Substitutions in a nanobody designed against a bacterial TrmB domain protein

A leucine in a target loop lay at the centre of the modelled site, flanked by a helix bearing glutamate and arginine and by another loop bearing histidine. The target was a bacterial transcription regulator TrmB N-terminal domain-containing protein. Every structure and effect reported here came from computation, not measurement.

Target: MLKESLLQLGLDDKEASIYLASLELGPCAIQDIAKKSGIKRSTIYGIISDLKTRNLFTETVKGKKRLFIAASPETLGSLIERQRTLLEKILPELRGISNAELGKPKIRFYETLEEVRSVYSSTIEGTHKEILSIASYESGSLFLGREWIVNYIRKRVEKGIANRAIISNALSSSEITSSDATSLRQTKLLPSGKHFVTDIEIYGDKILIVSFEKEHWAVVIESQTISAMMKMVFSIMWDGLPDAN

Starting nanobody: QVQLQESGGGLVQAGGSLKLSCTASGLTSNVLELGWFRQIARKKREFVASIYYANGFTNYLDSVKGRFIISRDDAKNTLYLQMNSLKPEDTAVYYCAARVREDDGGFGESKIYWGQGTQVTVSS

Structure prediction before any mutation:
Amino acid sequence: MLKESLLQLGLDDKEASIYLASLELGPCAIQDIAKKSGIKRSTIYGIISDLKTRNLFTETVKGKKRLFIAASPETLGSLIERQRTLLEKILPELRGISNAELGKPKIRFYETLEEVRSVYSSTIEGTHKEILSIASYESGSLFLGREWIVNYIRKRVEKGIANRAIISNALSSSEITSSDATSLRQTKLLPSGKHFVTDIEIYGDKILIVSFEKEHWAVVIESQTISAMMKMVFSIMWDGLPDAN
Amino acid sequence: QVQLQESGGGLVQAGGSLKLSCTASGLTSNVLELGWFRQIARKKREFVASIYYANGFTNYLDSVKGRFIISRDDAKNTLYLQMNSLKPEDTAVYYCAARVREDDGGFGESKIYWGQGTQVTVSS
Repeated sequence: MLKESLLQLGLDDKEASIYLASLELGPCAIQDIAKKSGIKRSTIYGIISDLKTRNLFTETVKGKKRLFIAASPETLGSLIERQRTLLEKILPELRGISNAELGKPKIRFYETLEEVRSVYSSTIEGTHKEILSIASYESGSLFLGREWIVNYIRKRVEKGIANRAIISNALSSSEITSSDATSLRQTKLLPSGKHFVTDIEIYGDKILIVSFEKEHWAVVIESQTISAMMKMVFSIMWDGLPDAN
Repeated sequence: QVQLQESGGGLVQAGGSLKLSCTASGLTSNVLELGWFRQIARKKREFVASIYYANGFTNYLDSVKGRFIISRDDAKNTLYLQMNSLKPEDTAVYYCAARVREDDGGFGESKIYWGQGTQVTVSS
């Protein structure tokens, strides 16, 4: 039955009855929905308000009358897609909770461009004041997009988060370092002849590791101890490298 | 063995144009980036423009943006620099450069090869 199927798709009993009644009636008044569904008018007002929030109902005015319209059945597909997208966003956090129950550091894995971009955006959320980077700007711009990276840097600067970066010594590296002063950034170059296609970001108690070339994935490790050790490793590298200017 | 040879330099009046060419030989595999640098006497080489091999993205020194255009012809193994609206401060020796991946086990090694340079002189 259609009503039972709508319940399995996430509508409660009254929501499903109101939606079906309104689909059959077309644009109509609340009293028409109440008559067809058997649900009190006062109850329908609250339920339609909730359904409008989920984009399953709209209203219009014809003359002095308010008319209510169930969204097309195709809109149910959009609702499901939004739920799937939400699950994909939270799934790494849910897996991290499971790992914490086992006494392990929180580890989250990300695969899509949108997920990796979201993880980079999360590096400028929180209370830390500095991000330490071992990066390939060339590989990052190819994968994340040049315009996206420019916007990310702008947002980091707006939040007052400083950056120290060790980058691949590419032909364009001097142009990249020319914006250090306006980007709250200090940059040092890897020794000549070294090339990385990965990115490591150290911020707060977290480490982001991204592979751009072959595997196209990102991992976030949340551990105070591991982050502290990686900060020490970064400092040793940093102190051993000459200034870029 | 990678070899780069520049050509197309010369004397030109301010506001004029030149097109530099760089012919490459021995580029057999993993080119990462091709580019142009310039050097005024007794100063270090200055980045001018580059192009990422994989996707063709270009990078330019701010002072040459909109005036210089880097391009390549893969069939001829040739890199170009179209220089328009030339100014006396563009006077320099121009060098072609290639950054080539030389991985031999996935360790991320690369090497930069340089041409011998071609003189560009912009008179006022």

Numbering was sequential along each chain, without an antibody scheme. Each round was compared with the parent sequence, the best design up to that point. Substitutions were always in the binder.

Round 1. Phe57→Glu (CDR2) and Ala97→Tyr (CDR3) replaced residues resting against target Arg146 and Leu171, respectively. Predicted contact with the target weakened sharply. No reliable binding mode emerged. Glutamate could in principle pair with arginine, but tyrosine may have been too bulky beside Leu171.

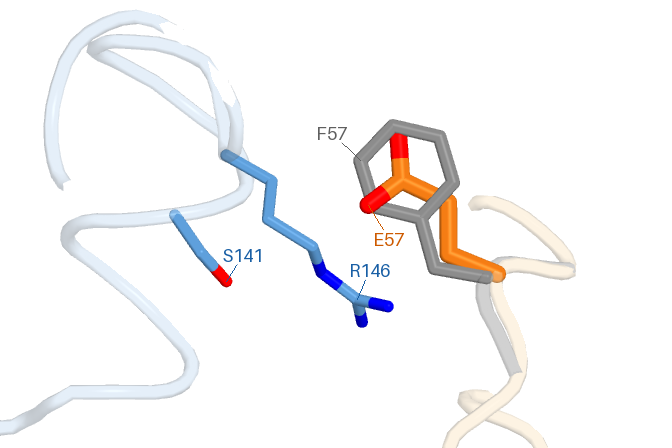
Phe57→Glu, overlaid on the parent pose near Ser141 and Arg146, with the old side chain gray, the new one orange and target residues blue. Dashes in these pictures mark polar contacts in a single prediction; only those that persist from model to model count as bonds in the text.

Round 2. Glu33→Lys (CDR1) was paired with Arg101→Ala (CDR3). Glu33 lay near the like-charged target Glu138, leaned on Leu171, and hydrogen-bonded to the Leu171 and Ser172 backbone and the Ser172 side chain. Arg101 formed a salt bridge with target Glu213. Modelled affinity dropped steeply, and the binder's placement became uncertain. Lysine cannot accept hydrogen bonds from backbone amides, which may have outweighed any relief of repulsion.

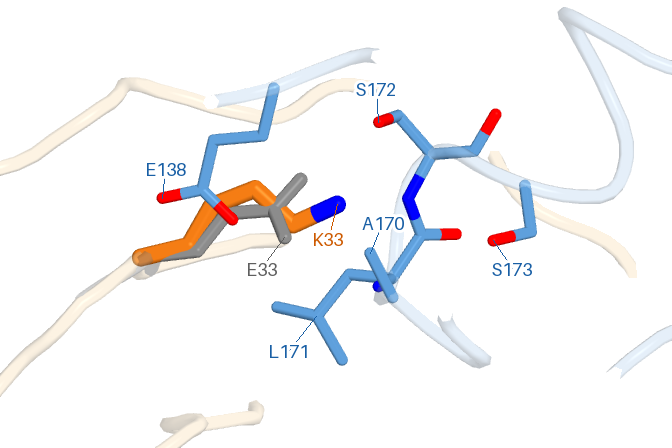
Glu33→Lys, overlaid on the parent pose near target Glu138, Leu171 and Ser172.

Round 3. Glu33→Gln altered the same hydrogen-bonding residue, while Ser110→His (CDR3) changed one whose backbone bonded to that of target Gly193. The expected affinity fell greatly, with no dependable pose. The target loop may have required a true carboxylate, or histidine may have crowded the backbone pairing.

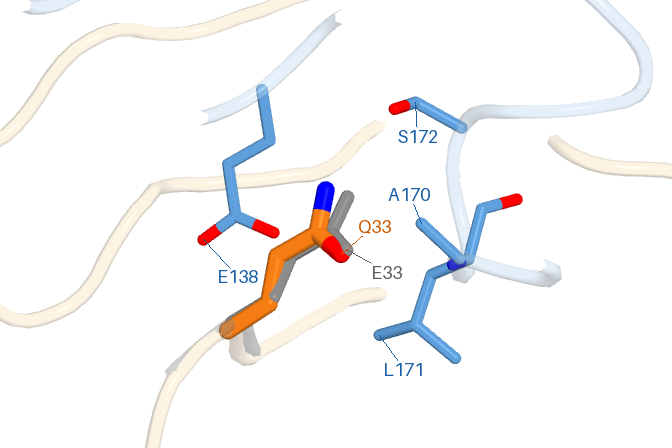
Glu33→Gln, overlaid on the parent pose near target Glu138, Leu171 and Ser172.

Round 4. Tyr52→Ser and Asn59→Glu both lay in CDR2. Tyr52 rested on target Glu138 and hydrogen-bonded to Ser172, while Asn59 bonded to Arg146 and touched Ser172. Contact was predicted to weaken, and the complex was poorly defined. Serine probably lacked the reach to link the target's helix and loop as tyrosine had.

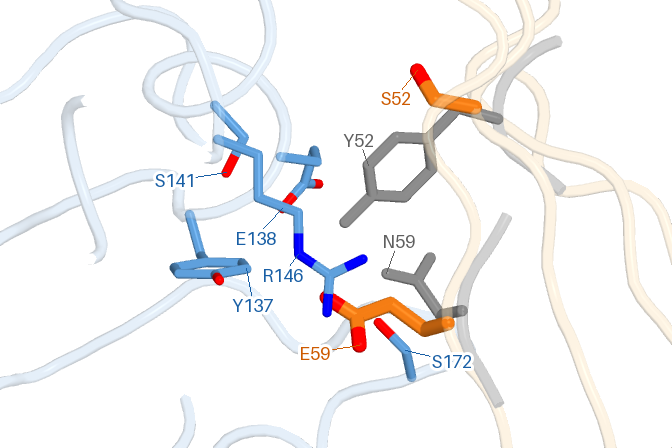
Tyr52→Ser and Asn59→Glu with target Glu138, Arg146 and Ser172.

Round 5. Leu34→Val (CDR1) shortened a residue that only grazed target Leu171, and Asn59→Arg replaced the hydrogen-bond partner of target Arg146. Computed affinity declined sharply, leaving no convincing arrangement. A long, positive side chain beside Arg146 was a plausible liability, although valine might also have disturbed the nanobody's own packing.

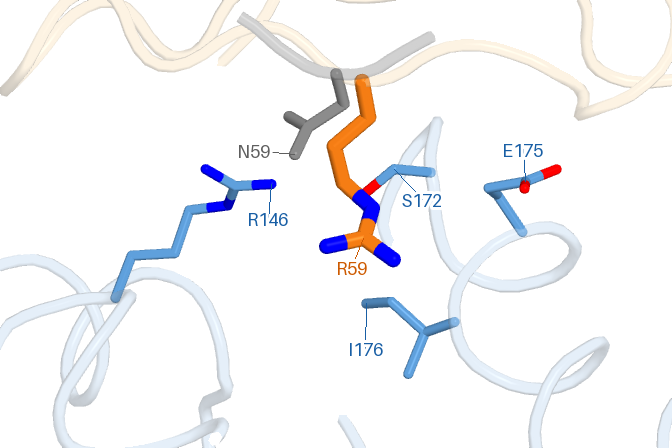
Asn59→Arg with target Arg146, Ser172 and Glu175.

Round 6. Ser50→Thr (CDR2) enlarged a residue in light contact with target Leu171 and Ser172, and Phe57→Met removed the ring lying against Arg146. Predicted affinity fell far below the parent's. Without a trustworthy pose, the cost of these modest changes went unexplained.

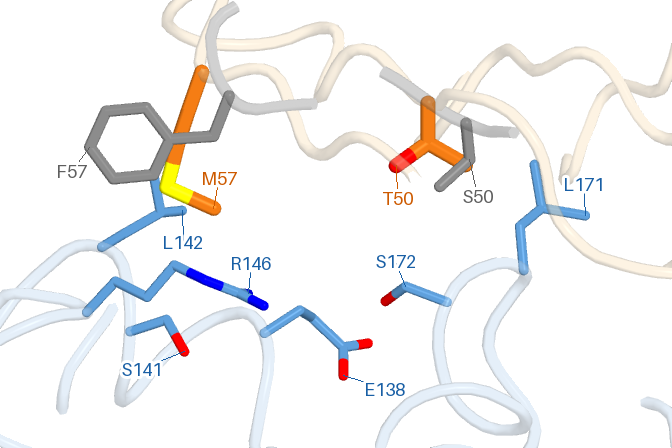
Ser50→Thr and Phe57→Met with target Arg146, Leu171 and Ser172.

Round 7. Glu33→Leu and Tyr52→His changed two hydrogen-bond partners of target Ser172. Contact was expected to weaken greatly, and the binder found no settled position. Leucine's side chain cannot form hydrogen bonds, so the result fitted a need for glutamate at 33, though that position was never changed alone.

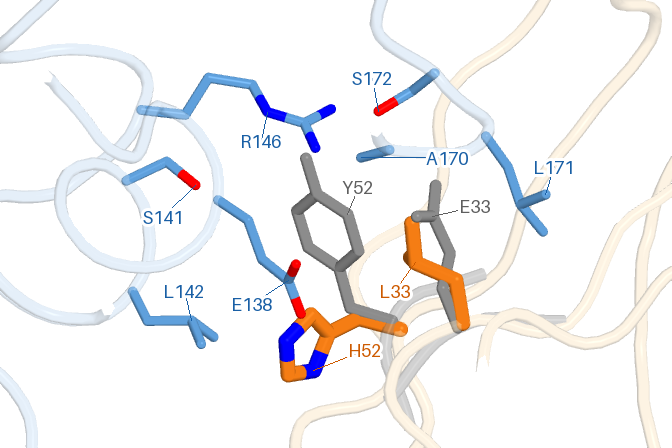
Glu33→Leu and Tyr52→His, overlaid on the parent pose near target Glu138, Leu171 and Ser172.

Round 8. Tyr52→His shortened the aromatic residue between target Glu138 and Ser172, and Arg101→Lys kept a positive charge opposite Glu213. Modelled affinity decreased, and the pose was unreliable. Histidine, like serine, may have fallen short of tyrosine's contacts.

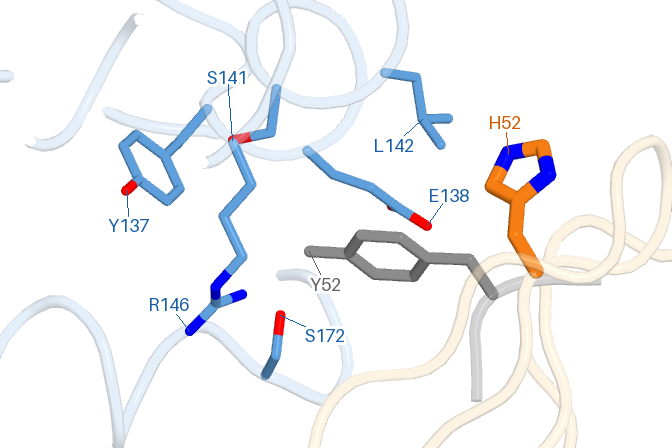
Tyr52→His with target Glu138, Leu142 and Ser172.

Round 9. Ser50→His and Ser110→His replaced one serine that brushed target Leu171 and Ser172 and another paired through its backbone with Gly193. Computed affinity fell steeply, and no credible complex formed. Either site may have lacked room for a ring.

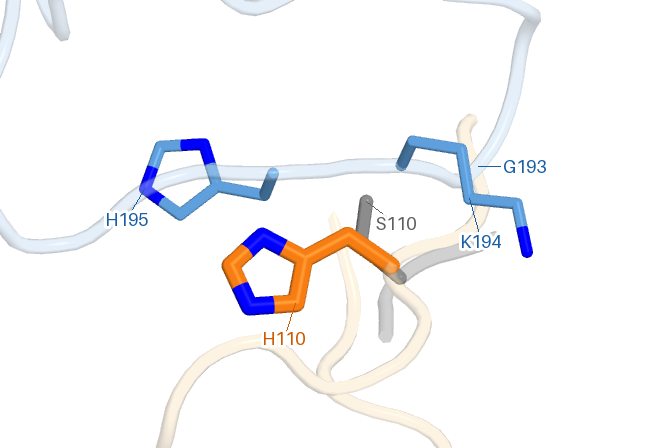
Ser110→His with target Gly193, Lys194 and His195.

Round 10. Asn59→Asp put an acid in place of the amide bonded to target Arg146. Arg99→Asn (CDR3) shortened a residue that formed a salt bridge with target Glu138 and lay across Ala170 and Leu171. Predicted contact weakened, with the binding mode left in doubt. Asparagine probably covered too little of the loop, and neither acid tried at 59 gave evidence of a benefit from Arg146.

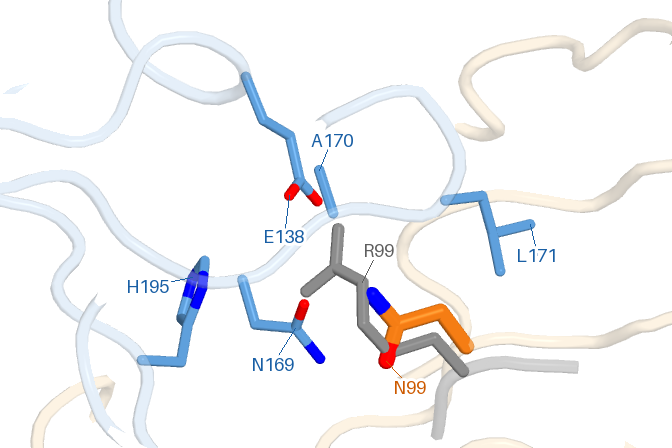
Arg99→Asn with target Glu138, Ala170 and Leu171.

Round 11. Arg99→Tyr replaced the same salt-bridging residue, and Glu102→Leu (CDR3) changed one with no persistent target contact. Predicted affinity climbed greatly, and this variant became the parent sequence. Tyr99 lay against target Asn169, Ala170, Leu171 and His195 and hydrogen-bonded to His195, while Leu102 stayed off the interface. Binder Ser110 gained a hydrogen bond to the Lys194 backbone, and Glu33 settled against Ser172, no longer close to Glu138. Binder Glu109 lost its salt bridge to Lys194. A ring spanning both target loops was the likeliest explanation, though its effect was not isolated.

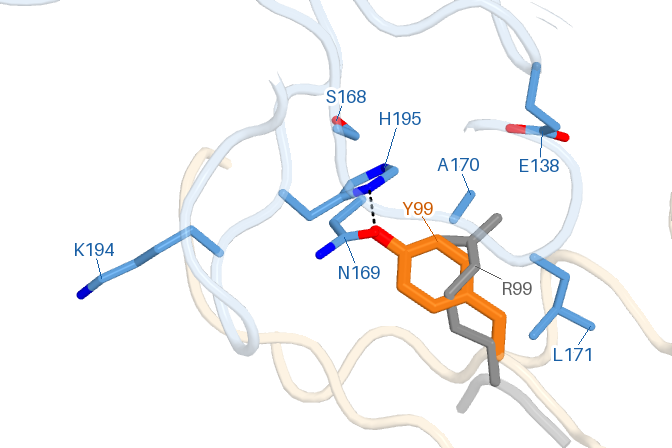
Arg99→Tyr with target Asn169, Ala170, Leu171 and His195.

Round 12. Leu32→Ile (CDR1) and Ala54→Lys (CDR2) changed residues touching target His195 and Leu142, respectively. The expected affinity stayed about where it was, so the parent was kept. Ile32 touched Glu138 instead, and Lys54 remained against Leu142. Binder Gly106 formed a backbone bond with target Val197, and Gly108 and Ser110 added contacts with His195, but Tyr99 lost its hold on Asn169 and His195. These shifts may have offset one another.

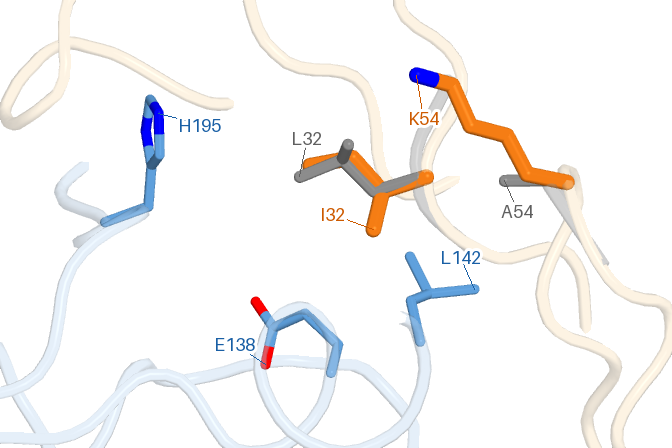
Leu32→Ile and Ala54→Lys with target Glu138, Leu142 and His195.

Round 13. Arg101→Leu and Phe107→Tyr, both in CDR3, replaced the salt-bridge partner of target Glu213 and a ring that skimmed Val197. Contact was predicted to strengthen, and both substitutions were carried forward. Leu101 rested on target His195, whereas Tyr107 made no lasting contact. Binder Glu33 and Tyr99 lost their packing against Ser172 and Asn169, respectively. Nonpolar contact with the histidine may have been worth more than the salt bridge.

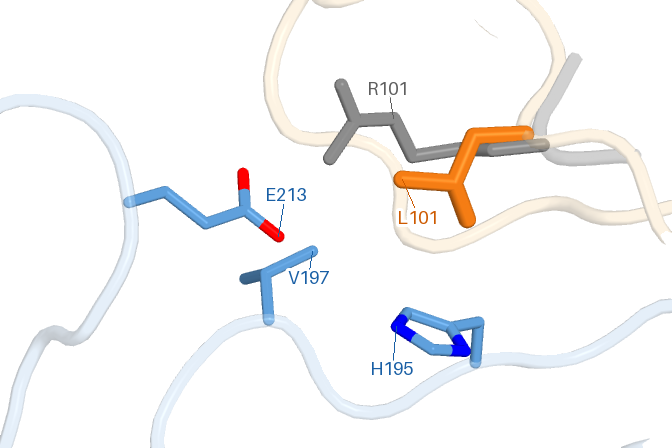
Arg101→Leu with target His195, Val197 and Glu213.

Round 14. Gly35→Leu (CDR1) and Gly108→Ser (CDR3) added side chains to a glycine at the edge of target Leu171 and another whose backbone bonded to that of His195. Modelled affinity dropped sharply, and no stable pose was found. Leucine may have filled the space Leu171 needed, or serine may have hindered a backbone conformation that favored glycine.

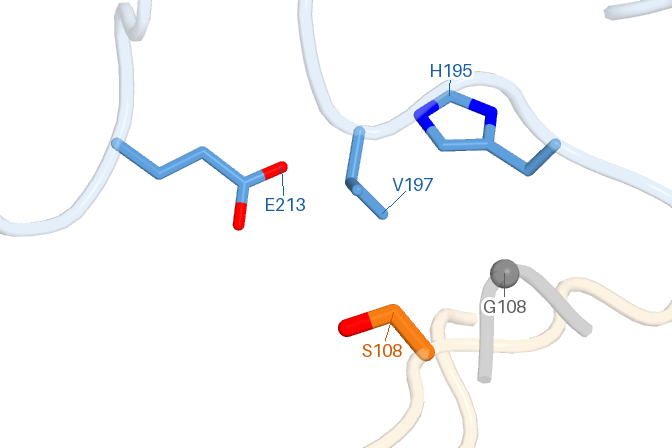
Gly108→Ser, overlaid on the parent pose near target His195, Val197 and Glu213.

Round 15. Leu101→Tyr enlarged the residue on target His195, and Ser110→Gln lengthened the one hydrogen-bonded to the Gly193 and Lys194 backbone. Computed affinity fell greatly. Tyr101 had no consistent target contact, and Gln110 lay against Gly193, Lys194 and His195 without the former hydrogen bonds. Together with the histidine variants, this suggested that position 110 needed a small side chain, although the lost contact at 101 could also have contributed.

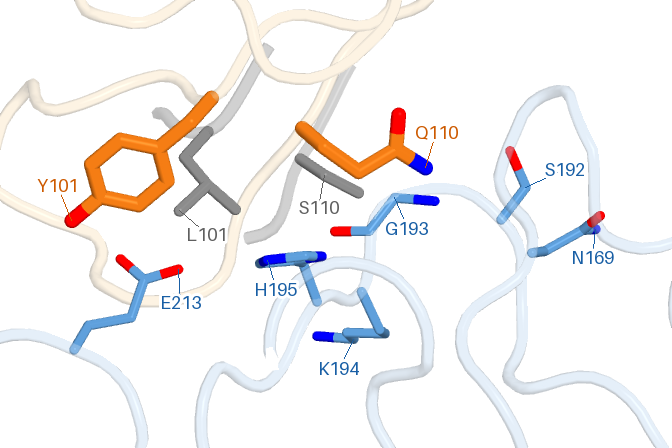
Leu101→Tyr and Ser110→Gln with target Gly193, Lys194 and His195.

Round 16. Phe57→Asp replaced the ring against target Arg146, and Gly106→Leu (CDR3) changed a residue without regular target contact. Predicted contact strengthened, and both were retained. Asp57 lay against Arg146 without forming a salt bridge, and Leu106 made no sustained contact. Binder Leu32 now touched Glu138, and Tyr99 regained Asn169. Charge complementarity or a reshaped CDR3 might have helped. The loss with glutamate at 57 in round 1 may therefore have reflected its greater length or the accompanying Ala97→Tyr.

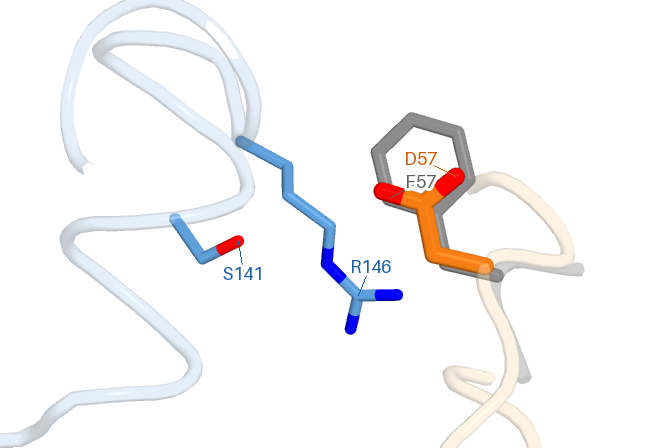
Phe57→Asp with target Ser141 and Arg146.

The round 16 variant was the best overall, with a confidently modelled interface and a predicted affinity far above that of the starting design. It carried Phe57→Asp, Arg99→Tyr, Arg101→Leu, Glu102→Leu, Gly106→Leu and Phe107→Tyr.

Final nanobody: QVQLQESGGGLVQAGGSLKLSCTASGLTSNVLELGWFRQIARKKREFVASIYYANGDTNYLDSVKGRFIISRDDAKNTLYLQMNSLKPEDTAVYYCAAYVLLDDGLYGESKIYWGQGTQVTVSS

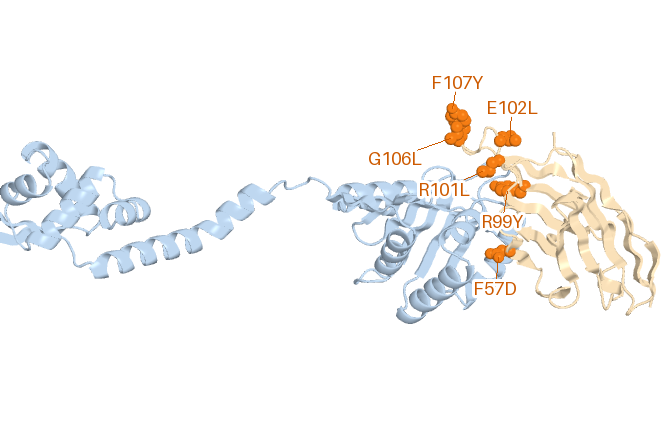
The final complex, with the target pale blue, the binder pale orange and side chains differing from the start as orange spheres.

Because substitutions came in pairs, individual preferences remained inferences. The predictions favored enclosing target Leu171 with binder Phe37, Phe47, Ala97 and Ile112, with Glu33 hydrogen-bonding to the same loop. Around target His195, they favored an aromatic residue with a hydroxyl at 99, a medium aliphatic one at 101, and small residues at 108 and 110 for backbone pairing. Along the helix carrying Glu138, Leu142 and Arg146, they favored tyrosine at 52 and a neutral amide at 59, and accommodated a short acid at 57. The salt bridges to Glu138, Lys194 and Glu213 appeared dispensable. The changes to avoid, on these predictions, were replacing Glu33 or Tyr52, placing a charge at 59, and adding bulk at 35, 50, 97, 108 or 110.